The binder covered a largely helical surface near the C-terminus of its target, a nucleotidyltransferase-like protein from Bacillota, where a long strip of hydrophobic side chains ran between charged residues.

Target sequence: MSMVSFLPPSISDVAARYGLRFLVYFGSYGTEYYHRESDIDLAFLAEADLSPEQCYQLLEELILVHRKSEIDLVDLKTADPVLRNEVARDGRVLYEQEPGLFERYALFYIKRYYELRPILAEEMRRIGQHIREVLGNEG

Starting binder, 65 residues: ENIIELAKRLFRQPLSNSELEKEARRELSESPFSEKEKEAMMGLIKFAANHSGFFSREEFLSQLE

Predicted starting complex, target first:
């Protein structure tokens, strides 16, 4: 006899159902800055693209697991490189298909970030110089 | 208030990146700044909003010092 209908889903059951490679917290949850009114920030990577309907269903299951409706859920497959790097730097593993999987993806996201950073730093310097030139009427 | 002082004020407000860009447009639309000044300011704001994971707002402001 199955007892599934009377128990909240486990994280591993949810992950298997949606083909998650990993699921991580980021942001304030689990840190000293978290309060009851704070959102829970979660990020995931799935084996296949999830439809909007599947993402909504995944969110509903995560709400049941956490007993909290204020969950922000990020699909890393569609996230921009800056957000991926943020998650990589701050992510704390809730689930991964195999040991070390998130760490390998995080290293990739961080490496991409560091490849871009010196290019962006030069652009930032040029923007600052341009603003100073626009204000070049010093008295 | 010059555009550098406006940038400092906006970056220190508790605004999301999209709110920052929207508020900057609102402030500039009512401002006496030249078109060159408005363009430069929007360039800074857009760059900061799009690259917030690489640099803090204080790092952006340091380029104006």
């Amino acid at each position: 006899m199955s007892m599934v209908s009377f128990l909240p889903p486990s994280i591993s059951d949810v992950a298997a159902r949606y083909g998650l490679r990993f699921l991580v917290y980021f942001g304030s949850y689990g840190t000293e800055y978290y309060h009851r009114e704070s959102d829970i920030d979660l990020a995931f990577l799935a084996e296949a693209d999830l439809s909007p309907e599947q993402c909504y269903q995944l969110l509903e299951e995560l709400i049941l697991v956490h007993r909290k409706s204020e969950i922000d859920l990020v699909d890393l497959k569609t996230a921009d490189p800056v957000l991926r790097n943020e998650v990589a730097r701050d992510g704390r593993v809730l689930y991964e298909q195999e040991p070390g999987l998130f760490e390998r993806y995080a290293l990739f996201y961080i490496k991409r970030y560091y490849e871009l950073r010196p290019i962006l730093a030069e652009e930032m310097r040029r923007i600052g110089q341009h603003i100073r030139e626009v204000l070049g009427n010093e008295g | 208030e010059n555009i550098i002082e406006l940038a400092k004020r906006l970056f220190r407000q508790p605004l999301s990146n999209s709110e920052l860009e929207k508020e900057a447009r609102r402030e500039l639309s009512e401002s006496p700044f030249s078109e060159k000044e408005k363009e430069a300011m929007m360039g800074l704001i857009k760059f900061a909003a799009n690259h917030s994971g690489f640099f803090s707002r204080e790092e952006f402001l340091s380029q104006l010092e």

Binder helices 1, 3 and 4 gathered around target Met124, Ile127 and Ile131, while the loop between helices 3 and 4 laid Phe54 and Phe55 beside target Leu120. Every residue numbered 80 or higher below belongs to the target. Each mutant was made from, and compared with, the best design so far, called the reference. All structures were modeled, and the effects on binding are estimates that no experiment has tested.

## Mutant 1: Ala40→Gln/Leu44→Tyr

In binder helix 3, Ala40 grazed target His130, Ile131 and Val134, and Leu44 rested on Ile127 and Ile131. The predicted effect of replacing both was neutral, and the reference stayed. Gln40 hydrogen-bonded to His130 and Tyr44 additionally reached Met124, but binder Gly53 lost its backbone hydrogen bond to Tyr113. Gains and losses may have canceled.

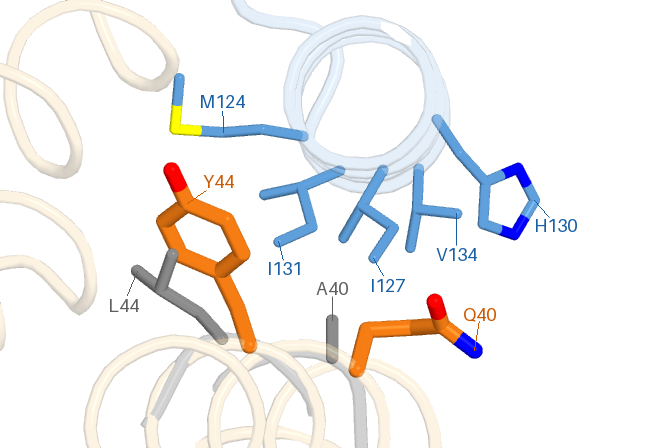
Ala40→Gln/Leu44→Tyr near target Met124, Ile127, His130 and Ile131, with old side chains gray, new ones orange and target residues blue. In every panel, a dashed line is a polar contact in that particular model; a bond that most other predictions lack is treated as absent in the text.

## Mutant 2: Ala40→Val/His51→Phe

The lightly engaged Ala40 changed again, now with loop residue His51, which leaned on target Leu120. The predicted effect was strongly negative. The binder could not be placed reliably, so no contacts showed whether either bulkier side chain had crowded the interface.

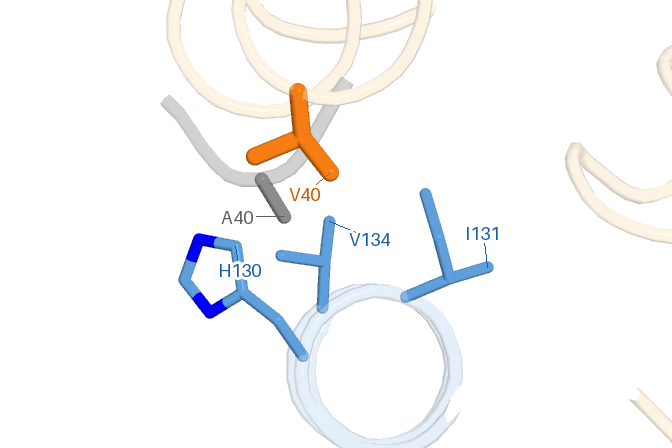
Ala40→Val beside target His130, Ile131 and Val134.

## Mutant 3: Glu59→Lys

Glu59, in binder helix 4, formed a salt bridge with target Arg117. Reversing its charge had a negative predicted effect. The mutant's position on the target was uncertain, but lysine probably turned an attraction to the arginine into repulsion.

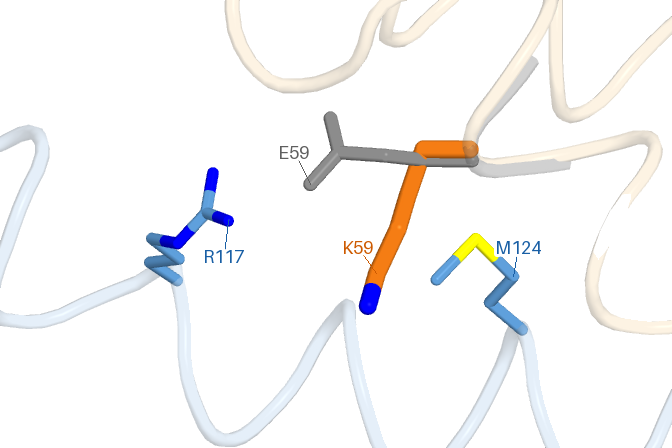
Glu59→Lys superimposed on the earlier pose, with target Arg117 and Met124.

## Mutant 4: Phe55→Asp/Phe60→Trp

Binder Phe55 lay across target Arg117, Leu120, Ala121 and Met124, and Phe60 met Met124 from helix 4. Here the predicted effect was large and negative, and no dependable complex emerged. Putting a carboxylate on a mostly nonpolar patch was a plausible cause, although the larger tryptophan could also have contributed.

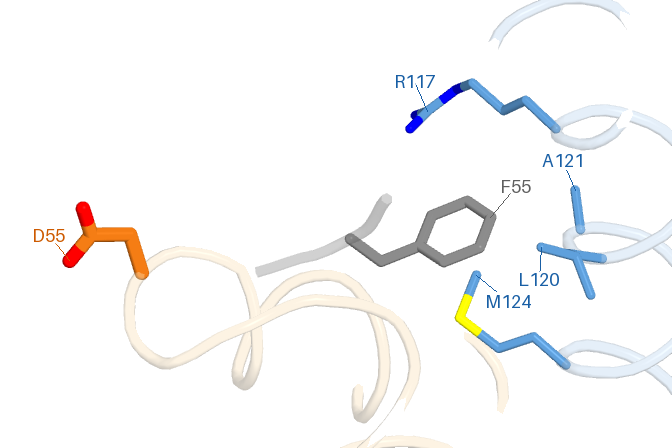
Phe55→Asp overlaid on the earlier pose, among target Arg117, Leu120, Ala121 and Met124.

## Mutant 5: Ile4→Arg/Phe55→Trp/Gln63→Ser

Ile4, in binder helix 1, touched target Ile131 and Leu135, and Phe55 covered the patch around Ala121. Gln63, in helix 4, lay against Met124 and Arg125 and made a backbone hydrogen bond to Arg132. Together the substitutions had a strongly negative predicted effect. Without a trustworthy pose, a charge near nonpolar residues, an oversized ring and a shortened side chain all remained possible causes.

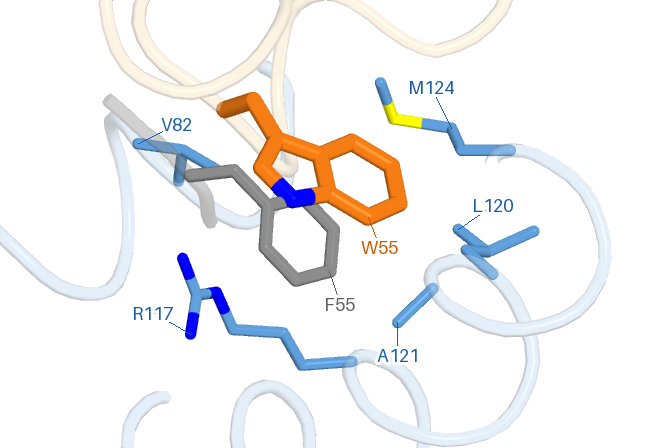
Phe55→Trp with target Val82, Arg117, Leu120, Ala121 and Met124.

## Mutant 6: Ile3→Leu/Gln63→Ile

Binder Ile3 only brushed target Ile131, while Gln63 sat against Met124 and Arg125. The prediction was essentially unchanged. Leu3 reached Leu135, and Ile63 contacted Met124 and Gly128 while keeping the backbone bond to Arg132; the Gly53 bond to Tyr113 disappeared. Position 63 apparently did not require an amide side chain.

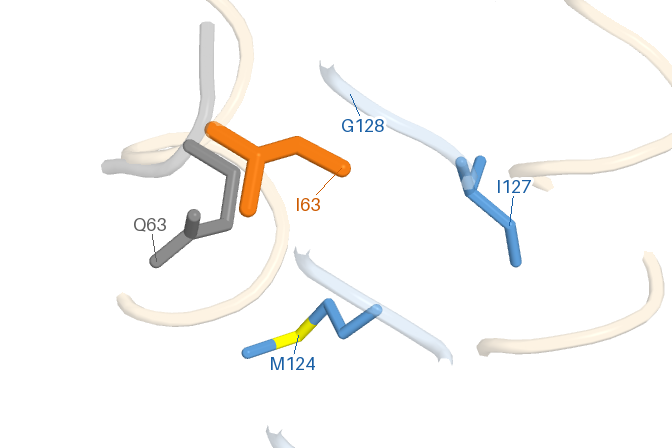
Gln63→Ile near target Met124, Ile127 and Gly128.

## Mutant 7: Gly53→Glu

Gly53, in the binder loop, offered only its backbone hydrogen bond to target Tyr113. The predicted effect of glutamate was positive, and this mutant became the reference. Glu53 formed a salt bridge with Arg112, lay against Arg84 and Tyr109, and made a backbone hydrogen bond to Tyr109. Its neighbor Phe54 shifted its packing from Arg117 to Arg112. The gain probably came from extending the interface onto a basic patch that glycine had no side chain to reach.

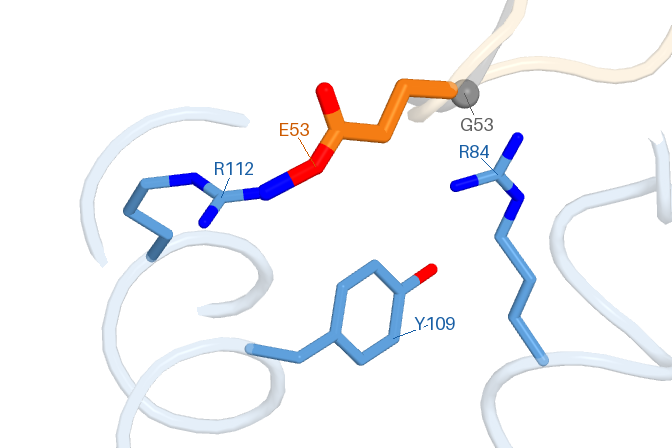
Gly53→Glu with target Arg84, Tyr109 and Arg112.

## Mutant 8: Phe11→Leu/Phe60→Val

Phe11, in binder helix 1, had no consistent contact with the target, whereas Phe60 touched Met124. Trimming both gave a positive predicted effect, and both substitutions were carried forward. Val60 still met Met124, and Leu11 stayed out of the interface. Binder Met41 gained Ile131, and Glu37 gained Leu135 as Asn2 lost it. Smaller side chains may have let the helices settle differently, but neither substitution could be credited alone.

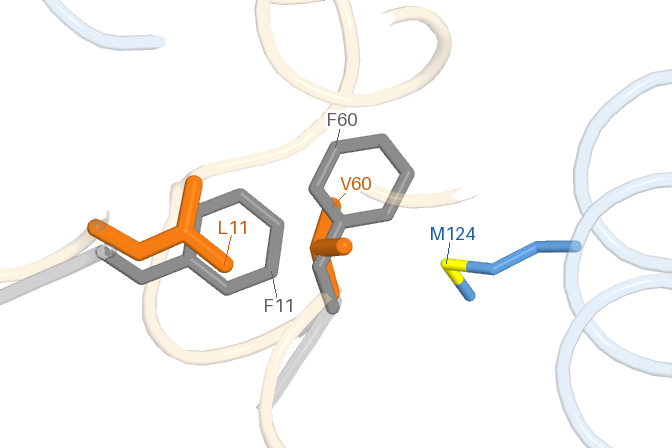
Phe11→Leu/Phe60→Val with target Met124.

## Mutant 9: Ile3→Leu/Glu37→Pro/Gly43→Pro

Binder Ile3 now rested on target Leu135. In helix 3, Glu37 contacted Val134 and Leu135, and Gly43 skimmed Ile127. The predicted effect was positive, making this triple mutant the reference. Pro37 added Glu138 to the contacts at its position and Pro43 settled against Ile127, while Leu3 drew back from Leu135. Proline often disrupts helices, but here the rings may have supplied useful nonpolar surface. Removing a negative charge near Glu138 might also have helped; the contributions were not separated.

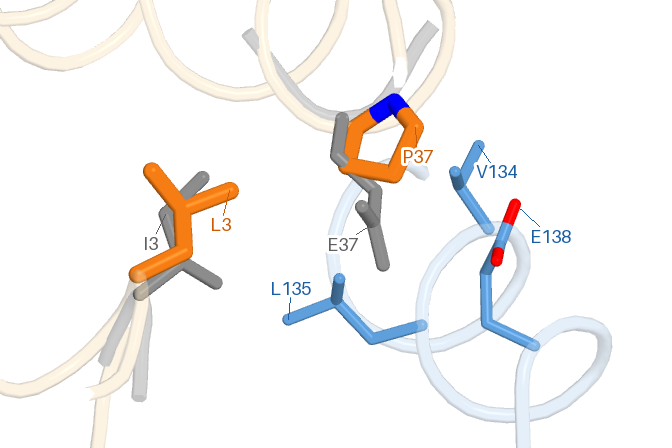
Glu37→Pro and Ile3→Leu near target Val134, Leu135 and Glu138.

## Mutant 10: Asn2→Ser

Asn2, at the binder's N-terminus, no longer made a persistent target contact. Serine had a neutral predicted effect and was not retained. It too stayed clear of the target, which likely explained the indifference.

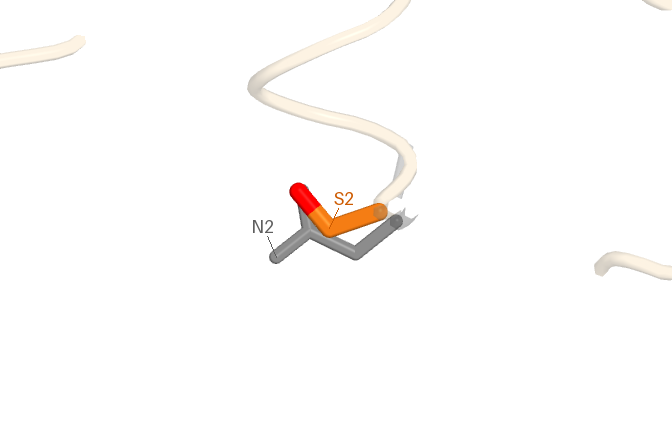
Asn2→Ser, with no target residue close enough to draw.

## Mutant 11: Ser34→Thr/Met41→Leu/Phe54→Gln

Binder loop residue Ser34 grazed target Glu138, and Met41 leaned on Ile131 from helix 3. Phe54 nestled among Tyr109, Arg112, Tyr113, Leu116 and Leu120, with a backbone hydrogen bond to Arg117. A strongly negative predicted effect followed. Gln54 kept only that bond and the Leu120 contact, and neighboring Glu53 lost its salt bridge and its packing against Tyr109. Thr34 and Leu41 also loosened their contacts. Loss of the aromatic ring seemed the likeliest cause, though the other substitutions may have added to it.

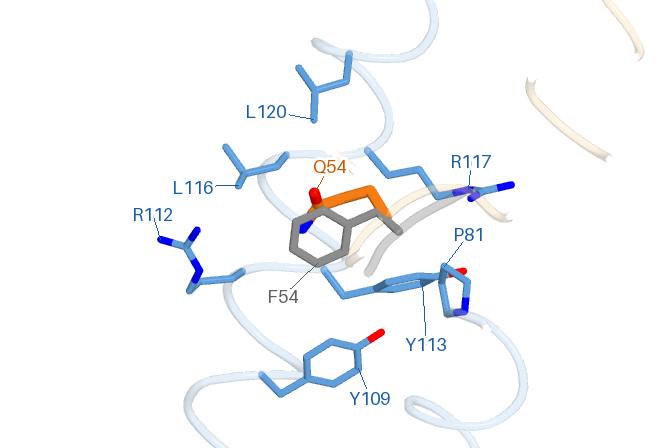
Phe54→Gln among target Tyr109, Arg112, Tyr113, Leu116 and Leu120.

## Mutant 12: Leu3→Phe/Phe54→Asp

Binder Leu3 scarcely reached target Leu135, while Phe54 filled the site beside Tyr113 and Leu116. For this pair the predicted effect was negative. Phe3 engaged Leu135 and Asp54 formed a salt bridge with Arg112, but the ring's contacts with Tyr109, Tyr113 and Leu116 vanished. Glu53 rearranged, Ser34 hydrogen-bonded to Glu138, and Met41 left Ile131. The new polar interactions apparently could not repay the lost hydrophobic packing.

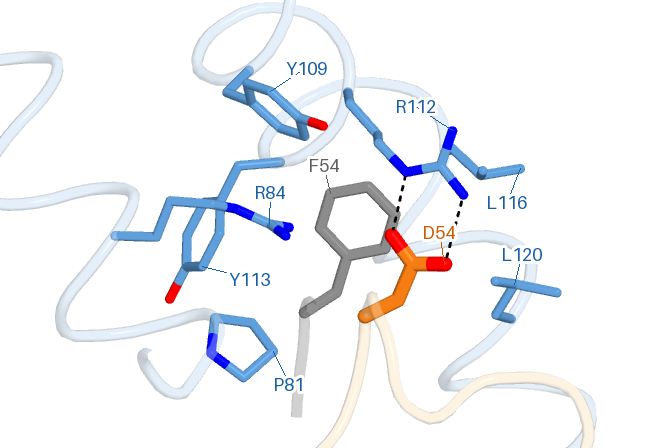
Phe54→Asp with target Arg84, Tyr109, Arg112, Tyr113 and Leu116.

## Mutant 13: Phe55→Tyr

The ring of binder Phe55 spanned target Arg117, Leu120, Ala121 and Met124. Adding a hydroxyl left the prediction about level, so the reference kept phenylalanine. Tyr55 preserved the packing and hydrogen-bonded to the backbone of Arg117 and Ala121. Those bonds may merely have offset the cost of taking the hydroxyl out of water.

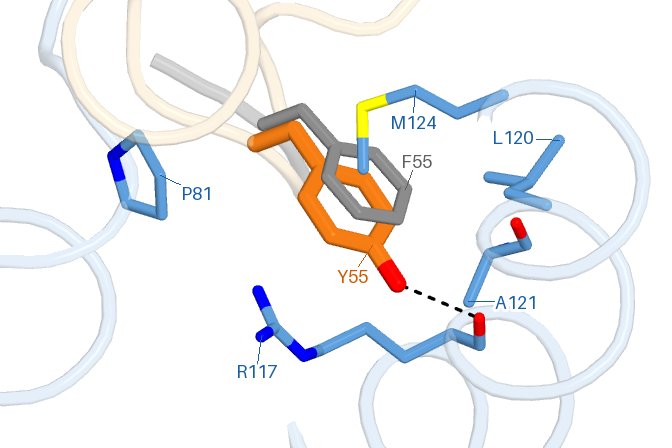
Phe55→Tyr beside target Arg117, Leu120, Ala121 and Met124.

## Mutant 14: Pro37→Ile

Pro37, early in binder helix 3, contacted target Val134, Leu135 and Glu138. The predicted effect was neutral, and proline stayed. Ile37 held Leu135 and Glu138 but lost Val134; binder Leu3 replaced Ile4 against Leu135, and Ser34 bonded to Glu138. This suggested that another nonpolar side chain could serve as well as the proline ring.

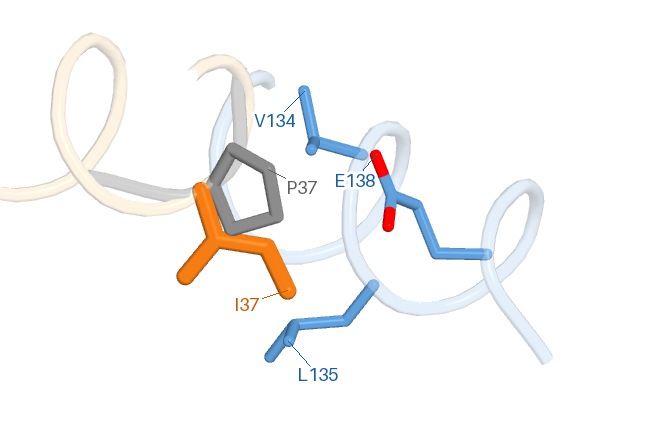
Pro37→Ile near target Val134, Leu135 and Glu138.

## Mutant 15: Phe55→Tyr/Ser56→Phe

In the binder loop, Phe55 occupied its patch around target Ala121, and Ser56 lightly touched Pro81. This combination's predicted effect was strongly negative. Tyr55 behaved as before, Phe56 pressed against Asp80 and Pro81, and Glu53 lost its packing against Tyr109. Since Phe55→Tyr alone had been neutral, Ser56→Phe was the likely cause, perhaps because its bulk displaced the loop.

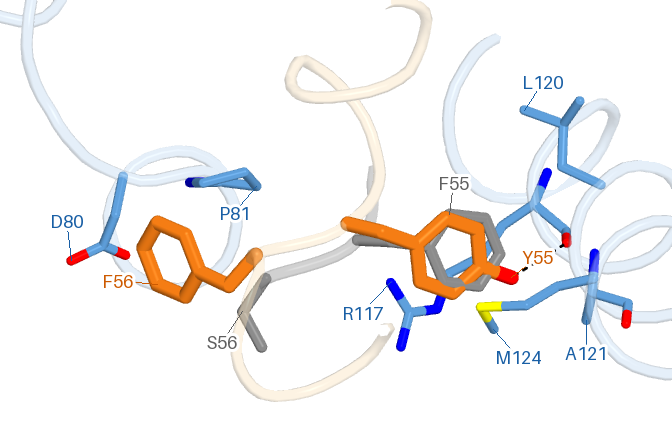
Phe55→Tyr/Ser56→Phe with target Asp80, Pro81, Arg117 and Ala121.

## Mutant 16: Met41→Ile

Binder Met41 lay against target Ile131. Isoleucine made no appreciable difference to the prediction and was not adopted. It maintained the same contact, as might be expected when one medium-sized hydrophobic side chain replaces another.

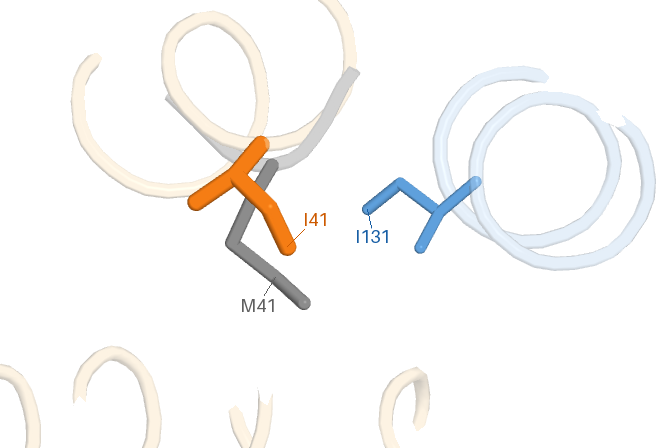
Met41→Ile beside target Ile131.

## Mutant 17: Met41→Phe/Gln63→Asp

Binder Met41 contacted target Ile131, and Gln63 touched Met124 and made a backbone bond to Arg132. The net predicted effect was neutral, leaving the reference in place. Phe41 hardly met Ile131, and Asp63 kept Met124 while the Arg132 bond passed to binder Leu64. Leu3 and Ala40 gained packing as Pro37 and Leu64 lost some, suggesting that this end of the interface could adjust at little cost.

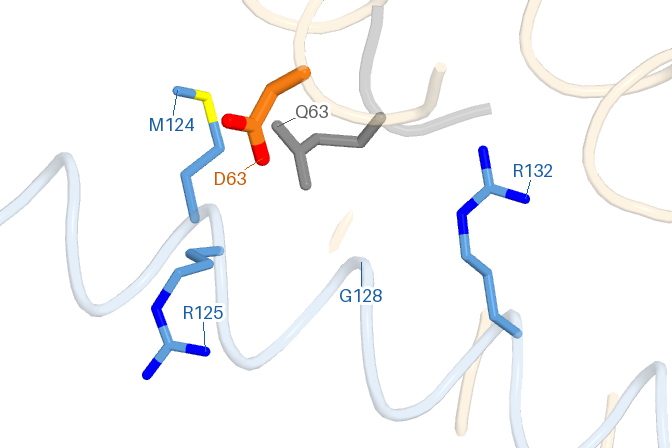
Gln63→Asp near target Met124, Arg125, Gly128 and Arg132.

## Mutant 18: Phe54→Val

Binder Phe54, surrounded by target Tyr109, Arg112, Tyr113, Leu116 and Leu120, was changed on its own. The predicted effect was negative. Val54 touched Leu116, Arg117 and Leu120 and retained the backbone bond, but fell short of the tyrosines and Arg112, and Glu53 no longer lay against Tyr109. Hydrophobicity alone seemed insufficient without the ring's reach.

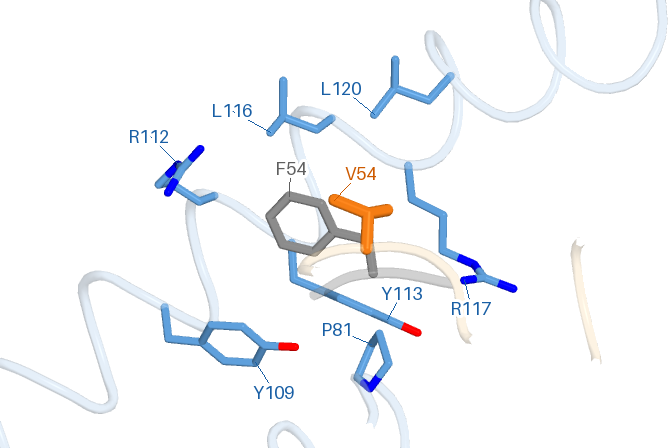
Phe54→Val among target Tyr109, Tyr113, Leu116, Arg117 and Leu120.

## The final design and what the predictions favor

The best design was mutant 9, which carried Ile3→Leu/Phe11→Leu/Glu37→Pro/Gly43→Pro/Gly53→Glu/Phe60→Val. Relative to the start, the predicted effect was strongly positive, and the interface was modeled with confidence.

Final binder: ENLIELAKRLLRQPLSNSELEKEARRELSESPFSEKPKEAMMPLIKFAANHSEFFSREEVLSQLE

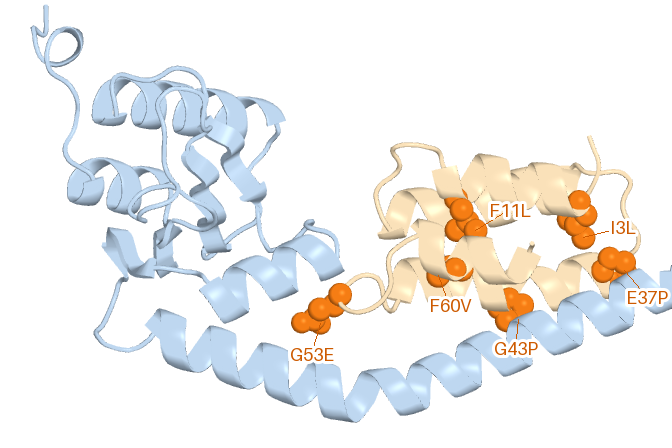
The final complex, with the target pale blue, the binder pale orange and side chains that differ from the start as orange spheres.

The predictions favored a binder loop with glutamate at 53 facing target Arg112, phenylalanine at 54 reaching Tyr109 and Tyr113, and phenylalanine or tyrosine at 55 over Leu120 and Met124. They also favored keeping an acidic residue at 59 opposite Arg117.

Along the target helix, mostly nonpolar binder side chains carried the modeled interface: Phe47 and Val60 at Met124, Pro43 and Leu44 at Ile127, Ala40, Met41 and Leu64 at Ile131, and Pro37 and Ile4 at Leu135. Positions 37, 41 and 63 tolerated alternatives, and smaller residues at 11 and 60 were favored as a pair.

The predictions argued against removing the ring at 54, a positive charge at 59 or bulk at 56. Aspartate and tryptophan at 55 were also suspect, though tested only alongside other substitutions. Extra hydrogen bonds did not by themselves improve predicted binding, and a new salt bridge did not make up for lost aromatic packing.